Reading a nanobody interface on an ABM domain protein

A tyrosine on a helix of the target, an ABM domain-containing protein from Paucilactobacillus, meets two framework phenylalanines of the starting nanobody. Around it, the site offers helix backbone, acidic side chains and a hydrophobic patch on the strands. All structures and effects here come from computer prediction, and none is measured.

Target sequence: MISIANQLNVTFGSKDLLTQYISNYPERSFKLLQSNNDPDDLQYQLIDVSNEPSIFKYGKSFSIIESSGSDELRGLFNFTFFKLNNDQIKSFVALTKLKIFDNSEKPFLRALLLKDNNNINEYILLTLWATNYDLDHWRDSTSYQAIFSSLVNPITPSYSNVYYPAT

Starting binder: EVQLVESGGGLVQPGGSLRLSCAASGFTFRRYFMAWFRQAPGKEREFVAESFTEDYPGYGASVVGRFTMSRDDSKNTVYLQMNSLRAEDTAVYYCAAKRNTRYFRSKYYWGQGTLVTVSS

Backbone model:
Amino acid sequence: MISIANQLNVTFGSKDLLTQYISNYPERSFKLLQSNNDPDDLQYQLIDVSNEPSIFKYGKSFSIIESSGSDELRGLFNFTFFKLNNDQIKSFVALTKLKIFDNSEKPFLRALLLKDNNNINEYILLTLWATNYDLDHWRDSTSYQAIFSSLVNPITPSYSNVYYPAT
Amino acid sequence: EVQLVESGGGLVQPGGSLRLSCAASGFTFRRYFMAWFRQAPGKEREFVAESFTEDYPGYGASVVGRFTMSRDDSKNTVYLQMNSLRAEDTAVYYCAAKRNTRYFRSKYYWGQGTLVTVSS
């Protein structure tokens, strides 16, 4: 049931194109992000946290199925991508909930588990951090590592990108 | 060859100030996450400060408000301005660098360190 579920919409593009979205839709709650990672065509992304249907011409929409921490969108944004086998989905969601969202220790500023609305096997774990050092320390934790060790024979290895607010 | 060379360490009185520098070479500086760590005798290495970009510094709790990290990508150099120094700031200070990459297991490259002694 998603009638009350929060939605996060995402698109990528040039800074100029994404800035036009912000100017053209001032009623939306956007966050413009940038990264120094390659490849260049993924250097900028615009996330829409208005909890409204997407207005992006090209992009993806996600259902927020778990949330923890502050409701602020600040700090370093770590997007960890998962493409799962069908038989991994339930255990992945359950273990992630147990180790991150139901955990009393909250080293992140915010954490969100995002389910792709159009690709049932694709998830993003979005975590927000005050420092990259805290993120790196958390990546070495048993809680974080347990999630990855549970994904025996994944379709693709998970990976992550770090973004930070653009001006 | 990646090289990180710290300088600026020395003896300073409590309440004083000191500025550390770290000259970097052998890599594309703007693609690297830069940091300062410190290690006091008999203690584990402690995070001090980081710079993801020129505009995005971060600090450990023990130094926030007193230390300022900056980076100059045009000079391949990072700085640590240390103000209101205390005896517990006495340590060997290390410059560190790691690639900003998709991989979770990127490792730091380390400098040789510079000694800061805060003593009356």

Numbering runs sequentially along each chain, without an antibody scheme. That tyrosine is target Tyr133, and its partners are binder Phe37 and Phe47. Each candidate carries substitutions in the parent, the best binder design so far.

Problem: Is the candidate with Arg31Thr, Asn100His, Arg102Phe and Phe104Trp a predicted improvement or a regression in binding?

Solution: A regression, so the parent stays. In CDR3, Arg102 lies against target Tyr159 and hydrogen-bonds to target Asn161, whereas phenylalanine finds no lasting partner. His100 reaches target Asn36 and Trp104 reaches target Pro157, while Thr31 stays peripheral. Losing the arginine may outweigh these gains, but no substitution is isolated.

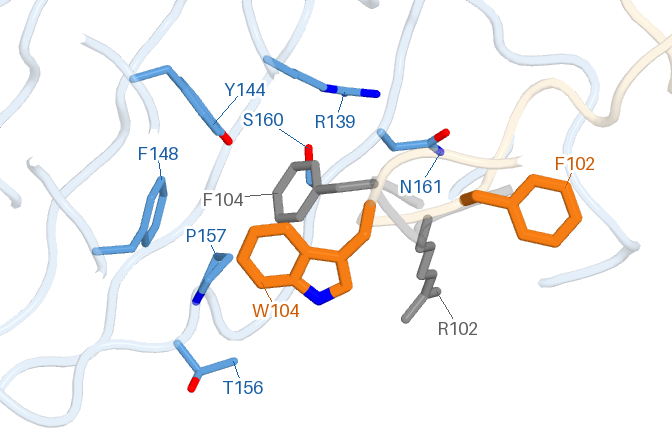
Arg102Phe and Phe104Trp near target Pro157, Ser160 and Asn161, with old side chains gray, new ones orange and target residues blue. These views use one predicted model apiece and draw its polar contacts as dashes; a bond that most other predictions lack is treated as absent in the text.

Problem: Do Glu50Ser and Phe104His reduce predicted affinity?

Solution: Yes, and both are dropped. In CDR2, Glu50 hydrogen-bonds to the backbone of target Asn132 and Tyr133, where a helix begins and a negative charge is generally welcome. The shorter serine bonds only to Asn132. This is the likelier cause, since neither residue at binder position 104 makes steady contact.

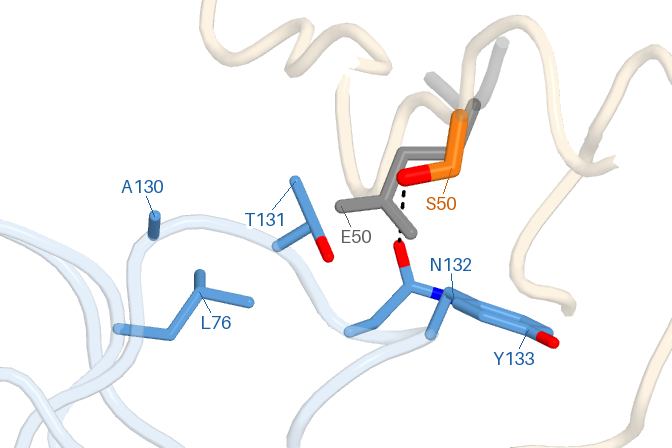
Glu50Ser beside target Thr131, Asn132 and Tyr133.

Problem: Do Phe29Ser and Thr53Ser make a stronger or weaker predicted binder?

Solution: Stronger, and this candidate becomes the parent. Position 29 in CDR1 has no stable target contact before or after, and position 53 in CDR2 rests against target Tyr164 either way. Binder Tyr56 now also meets that tyrosine, but the contacts do not clearly explain the gain.

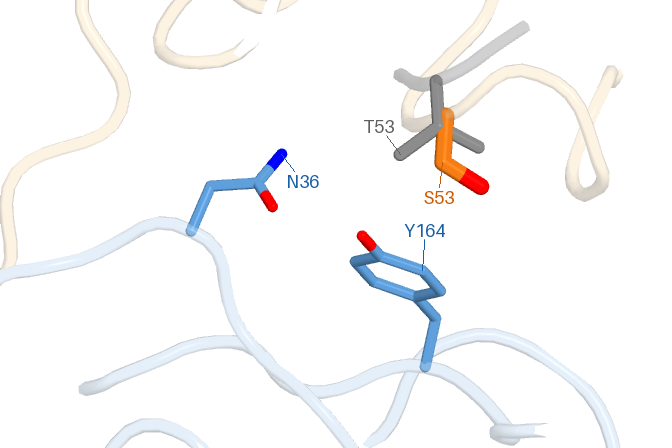
Thr53Ser near target Asn36 and Tyr164.

Problem: Could Gly58Leu tighten the binder's modelled hold?

Solution: No, it loosens it, and glycine stays. Leucine in CDR2 adds contact with target Leu76 and Thr131, but binder Tyr56 loses its packing and hydrogen bond with target Gly75. The extra bulk may displace a useful neighbour.

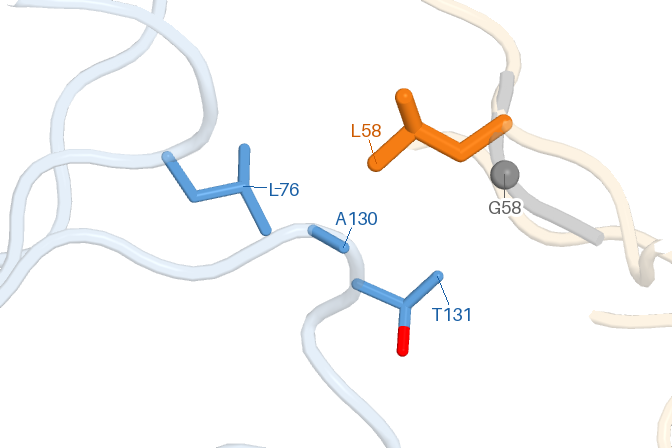
Gly58Leu beside target Leu76, Ala130 and Thr131.

Problem: What would you expect for binding from Gly58Leu together with Tyr103Arg?

Solution: A large predicted decline, so neither is kept. The leucine makes the same trade as before, which points to Tyr103Arg for the further loss. Neither residue at this CDR3 position steadily touches the target, but binder Lys98 now lies near target Arg139, suggesting repulsion between positive charges.

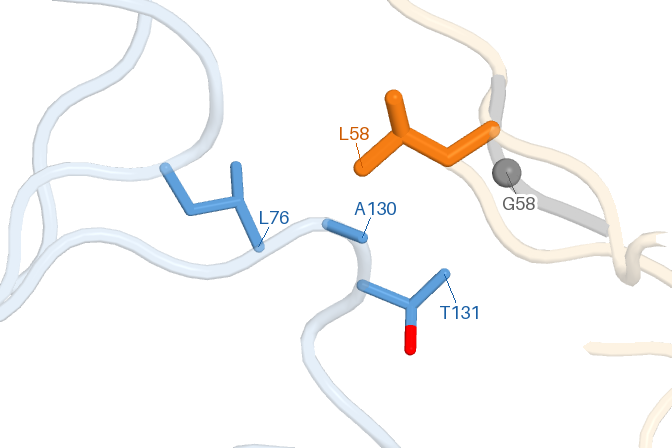
Gly58Leu in this candidate, with target Leu76, Ala130 and Thr131.

Problem: Do Arg31Ser, Tyr56Phe, Thr101Ile and Arg105Ser improve predicted binding or set it back?

Solution: They set it back, and the parent stands. Phe56 keeps the ring contacts but lacks the hydroxyl for bonding to the backbone of target Gly75 and Leu76. Ser105 in CDR3 gives up a salt bridge to target Asp140, although it also escapes the like charge of target Arg139. Ser31 settles against target Asp38, and Ile101 only grazes the surface. Either lost polar interaction could matter.

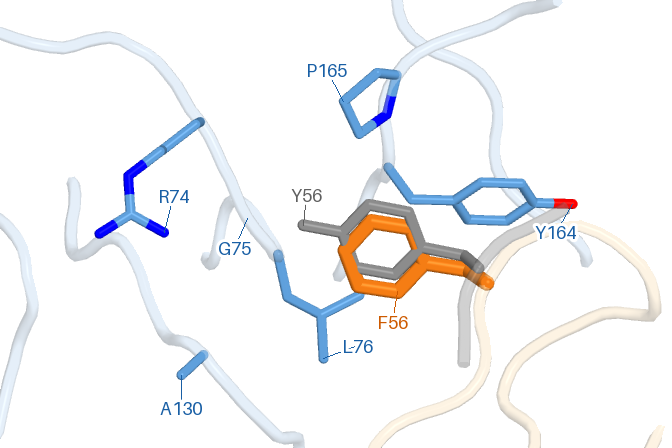
Tyr56Phe among target Gly75, Leu76, Tyr164 and Pro165.

Problem: Does Thr101Ser lower the computed affinity?

Solution: No, it leaves it about the same, and the parent is retained. Threonine brushes target Asn37 and serine brushes target Ser160, so the methyl group at this CDR3 position seems to contribute little.

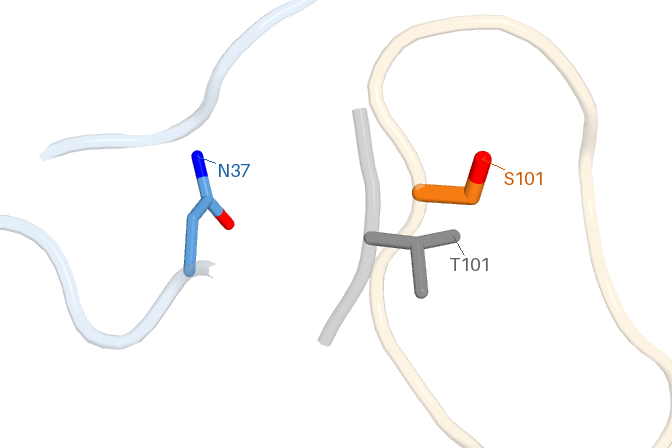
Thr101Ser near target Asn37.

Problem: Is the candidate with Arg30Lys, Phe52Ile, Thr101Ser and Phe104Tyr predicted to bind more strongly or more weakly?

Solution: More strongly, and all four carry forward. In CDR2, Ile52 still touches target Leu76, Asn132 and Tyr164, but loses target Val162 and a backbone hydrogen bond to target Asn36. Position 30 in CDR1 also loses its bond to that asparagine, while Ser101 and Tyr104 have no steady partners. These contacts leave the gain unexplained.

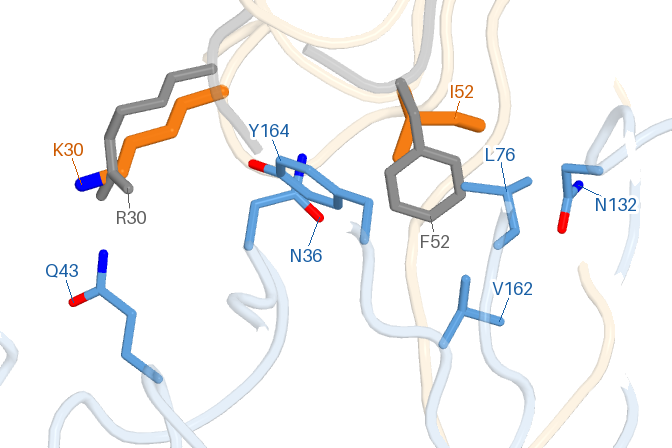
Phe52Ile and Arg30Lys with target Asn36, Leu76, Asn132 and Tyr164.

Problem: Could Lys107Arg give a tighter predicted hold?

Solution: No, the hold stays similar, and lysine remains. This CDR3 substitution preserves the charge, and neither side chain engages the target. Binder Arg31 gains contact with target Asp38, without evident benefit.

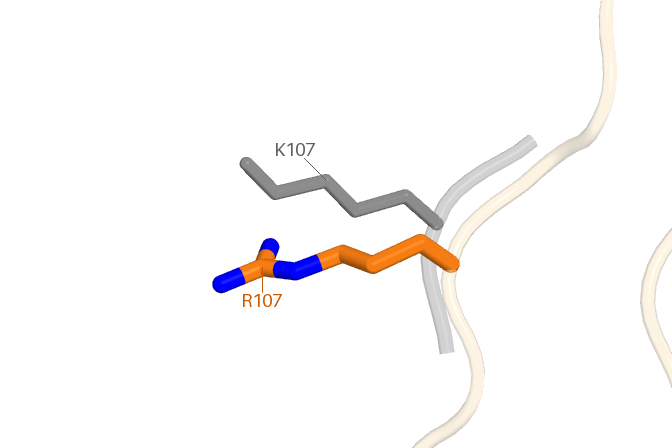
Lys107Arg, with no target residue close enough to draw.

Problem: What binding outcome would you anticipate from Ile52Arg, Ser53Phe, Ser101Val and Tyr103Met?

Solution: A steep predicted decline, and all are discarded. Arg52 abandons target Leu76 and Tyr164, plausibly because a charge suits that hydrophobic patch poorly. Phe53 meets target Asn36 but forfeits serine's hydrogen bond to target Tyr164. Met103 loses the tyrosine's contact with target Tyr159, Val101 has no partner, and binder Arg102 loses a backbone bond to target Ser160. The blame cannot be divided.

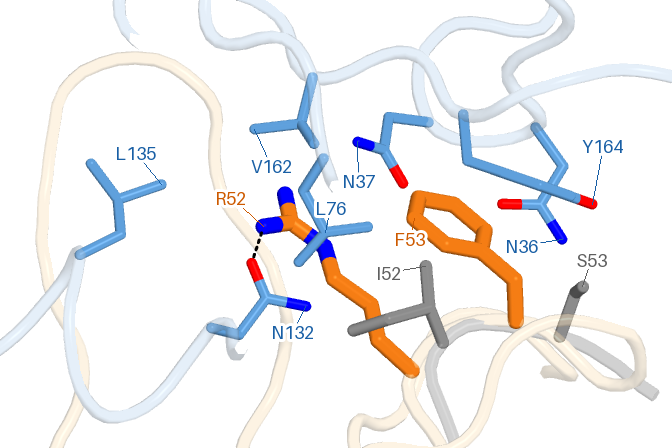
Ile52Arg and Ser53Phe near target Asn36, Leu76, Asn132 and Tyr164.

Problem: For modelled binding, is Ile52Ser an improvement or a regression?

Solution: Neither; it performs on par, and isoleucine stays. Serine keeps only target Tyr164, while binder Ser53 loses its hydrogen bond there and binder Tyr56 leaves target Leu76. New contacts may compensate: the Ser53 backbone bonds to target Asn36, and binder Glu54 meets target Gln34 and Ser35.

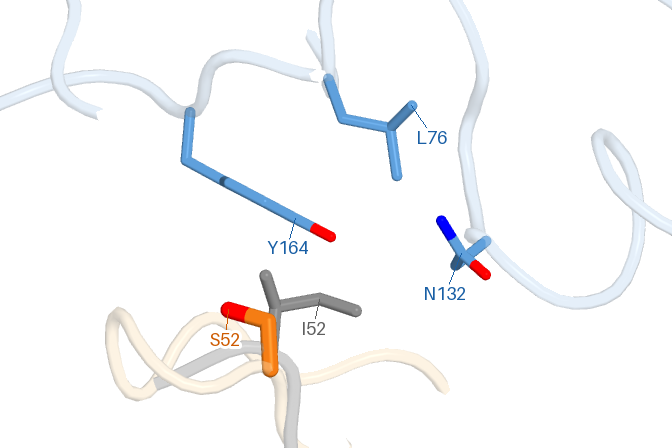
Ile52Ser beside target Leu76, Asn132 and Tyr164.

Problem: Do Glu50Thr and Ile52Trp reduce the expected affinity?

Solution: Yes, greatly, and the parent is unchanged. The candidate cannot be placed reliably on the target, so its contacts are unknown. Threonine may fall short of the helix backbone that Glu50 reaches, and tryptophan may crowd the space Ile52 occupies.

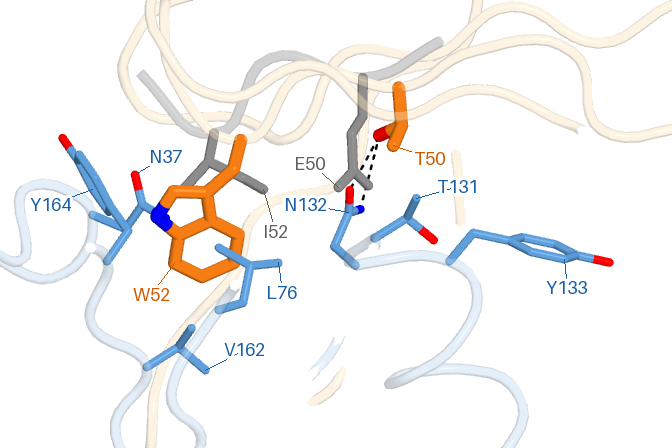
Ile52Trp and Glu50Thr with target Leu76, Asn132, Tyr133 and Tyr164.

Problem: Is the Phe33Met candidate a stronger or weaker predicted binder than the parent?

Solution: Stronger, and it becomes the parent. Both CDR1 side chains lean on target Asn132. Binder Ile52 shifts from that residue to target Val162, and binder Arg31 gains a hydrogen bond to target Asn36 and contact with target Asp38. Flexible methionine may let its neighbours settle better than a rigid ring does.

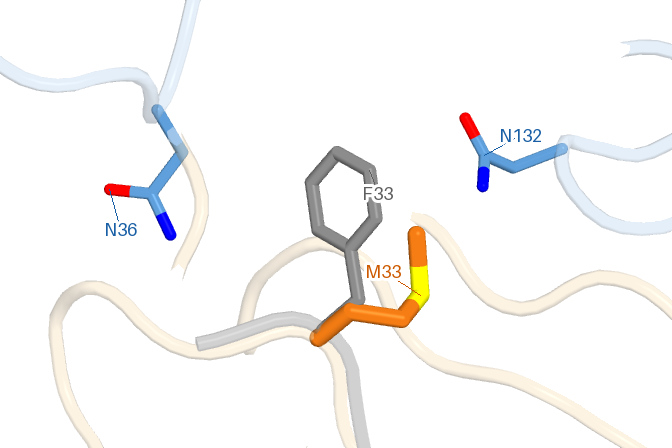
Phe33Met near target Asn36 and Asn132.

Problem: Could Arg99Ser firm up the computed hold?

Solution: No, the hold is looser, so arginine stays. Serine cannot replace this CDR3 residue's salt bridge to target Asp38. Binder Ser53 also leaves target Asn36, and binder Arg102 loses its bond to the backbone of target Pro39, suggesting that the charge pair steadies contacts along this loop.

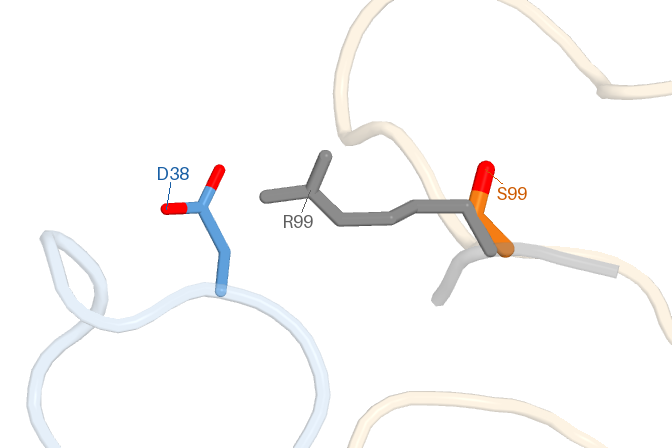
Arg99Ser beside target Asp38.

Problem: If you try Asn100Leu, what do you expect for binding?

Solution: Essentially no predicted change, and it is not adopted. Leucine in CDR3 trades a hydrogen bond to the backbone of target Asn36 for packing there. The main-chain bond to target Asp38 survives, which may explain the tolerance. Elsewhere, binder Lys30 loses a hydrogen bond, Arg31 rearranges its contacts, and Tyr56 regains target Gly75.

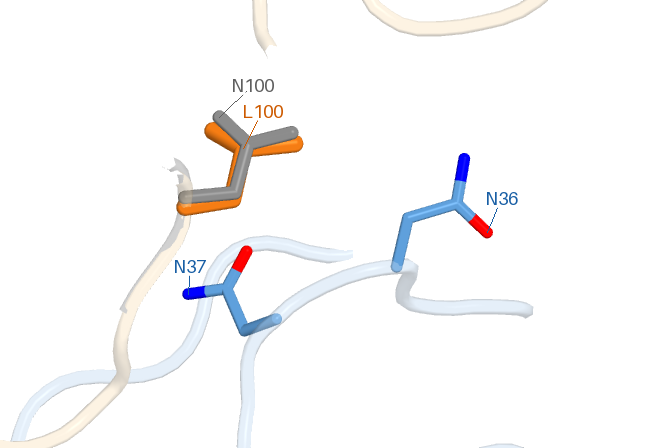
Asn100Leu beside target Asn36 and Asn37.

The best design overall is the Phe33Met candidate, which also carries Phe29Ser, Arg30Lys, Phe52Ile, Thr53Ser, Thr101Ser and Phe104Tyr. Its interface is modelled with confidence, and its predicted binding is far better than that of the starting nanobody.

Final binder: EVQLVESGGGLVQPGGSLRLSCAASGFTSKRYMMAWFRQAPGKEREFVAESISEDYPGYGASVVGRFTMSRDDSKNTVYLQMNSLRAEDTAVYYCAAKRNSRYYRSKYYWGQGTLVTVSS

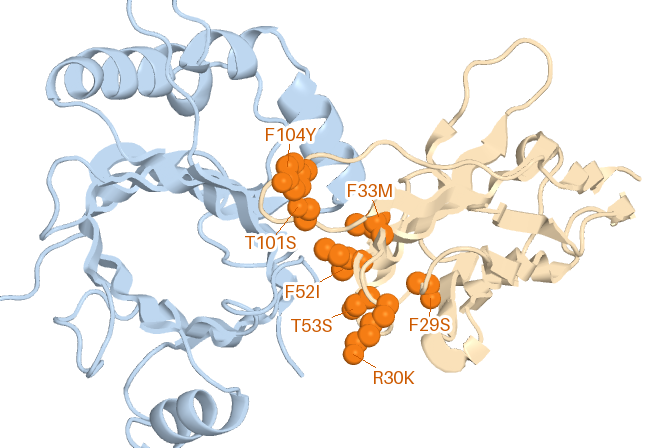
The final complex, with the target pale blue, the binder pale orange and side chains that differ from the start as orange spheres.

At the target's helix, the predictions favor binder Glu50 for bonding to the backbone, and methionine over phenylalanine at binder position 33. Framework Phe37 and Phe47 cover target Tyr133, though neither is varied. At the strand patch around target Leu76 and Tyr164, they favor a small Ser53 and a Tyr56 that keeps its hydroxyl, with isoleucine or serine serving about equally at binder position 52.

The target's acidic residues are matched by positive binder side chains: Arg31 pairs with target Asp38 and Asp40, Arg99 with Asp38, Arg102 with Asp41, Lys98 with Asp136, and Arg105 with Asp136 and Asp140. Of these, only Arg99 is tested alone. Binder positions 100, 101 and 107 tolerate the single substitutions tried. The predictions discourage removing those pairing charges, placing leucine at position 58 or adding Arg103 alongside it. On the evidence of combined substitutions, they also argue against shortening Glu50, putting arginine or tryptophan at position 52, or putting a bulky ring at position 53.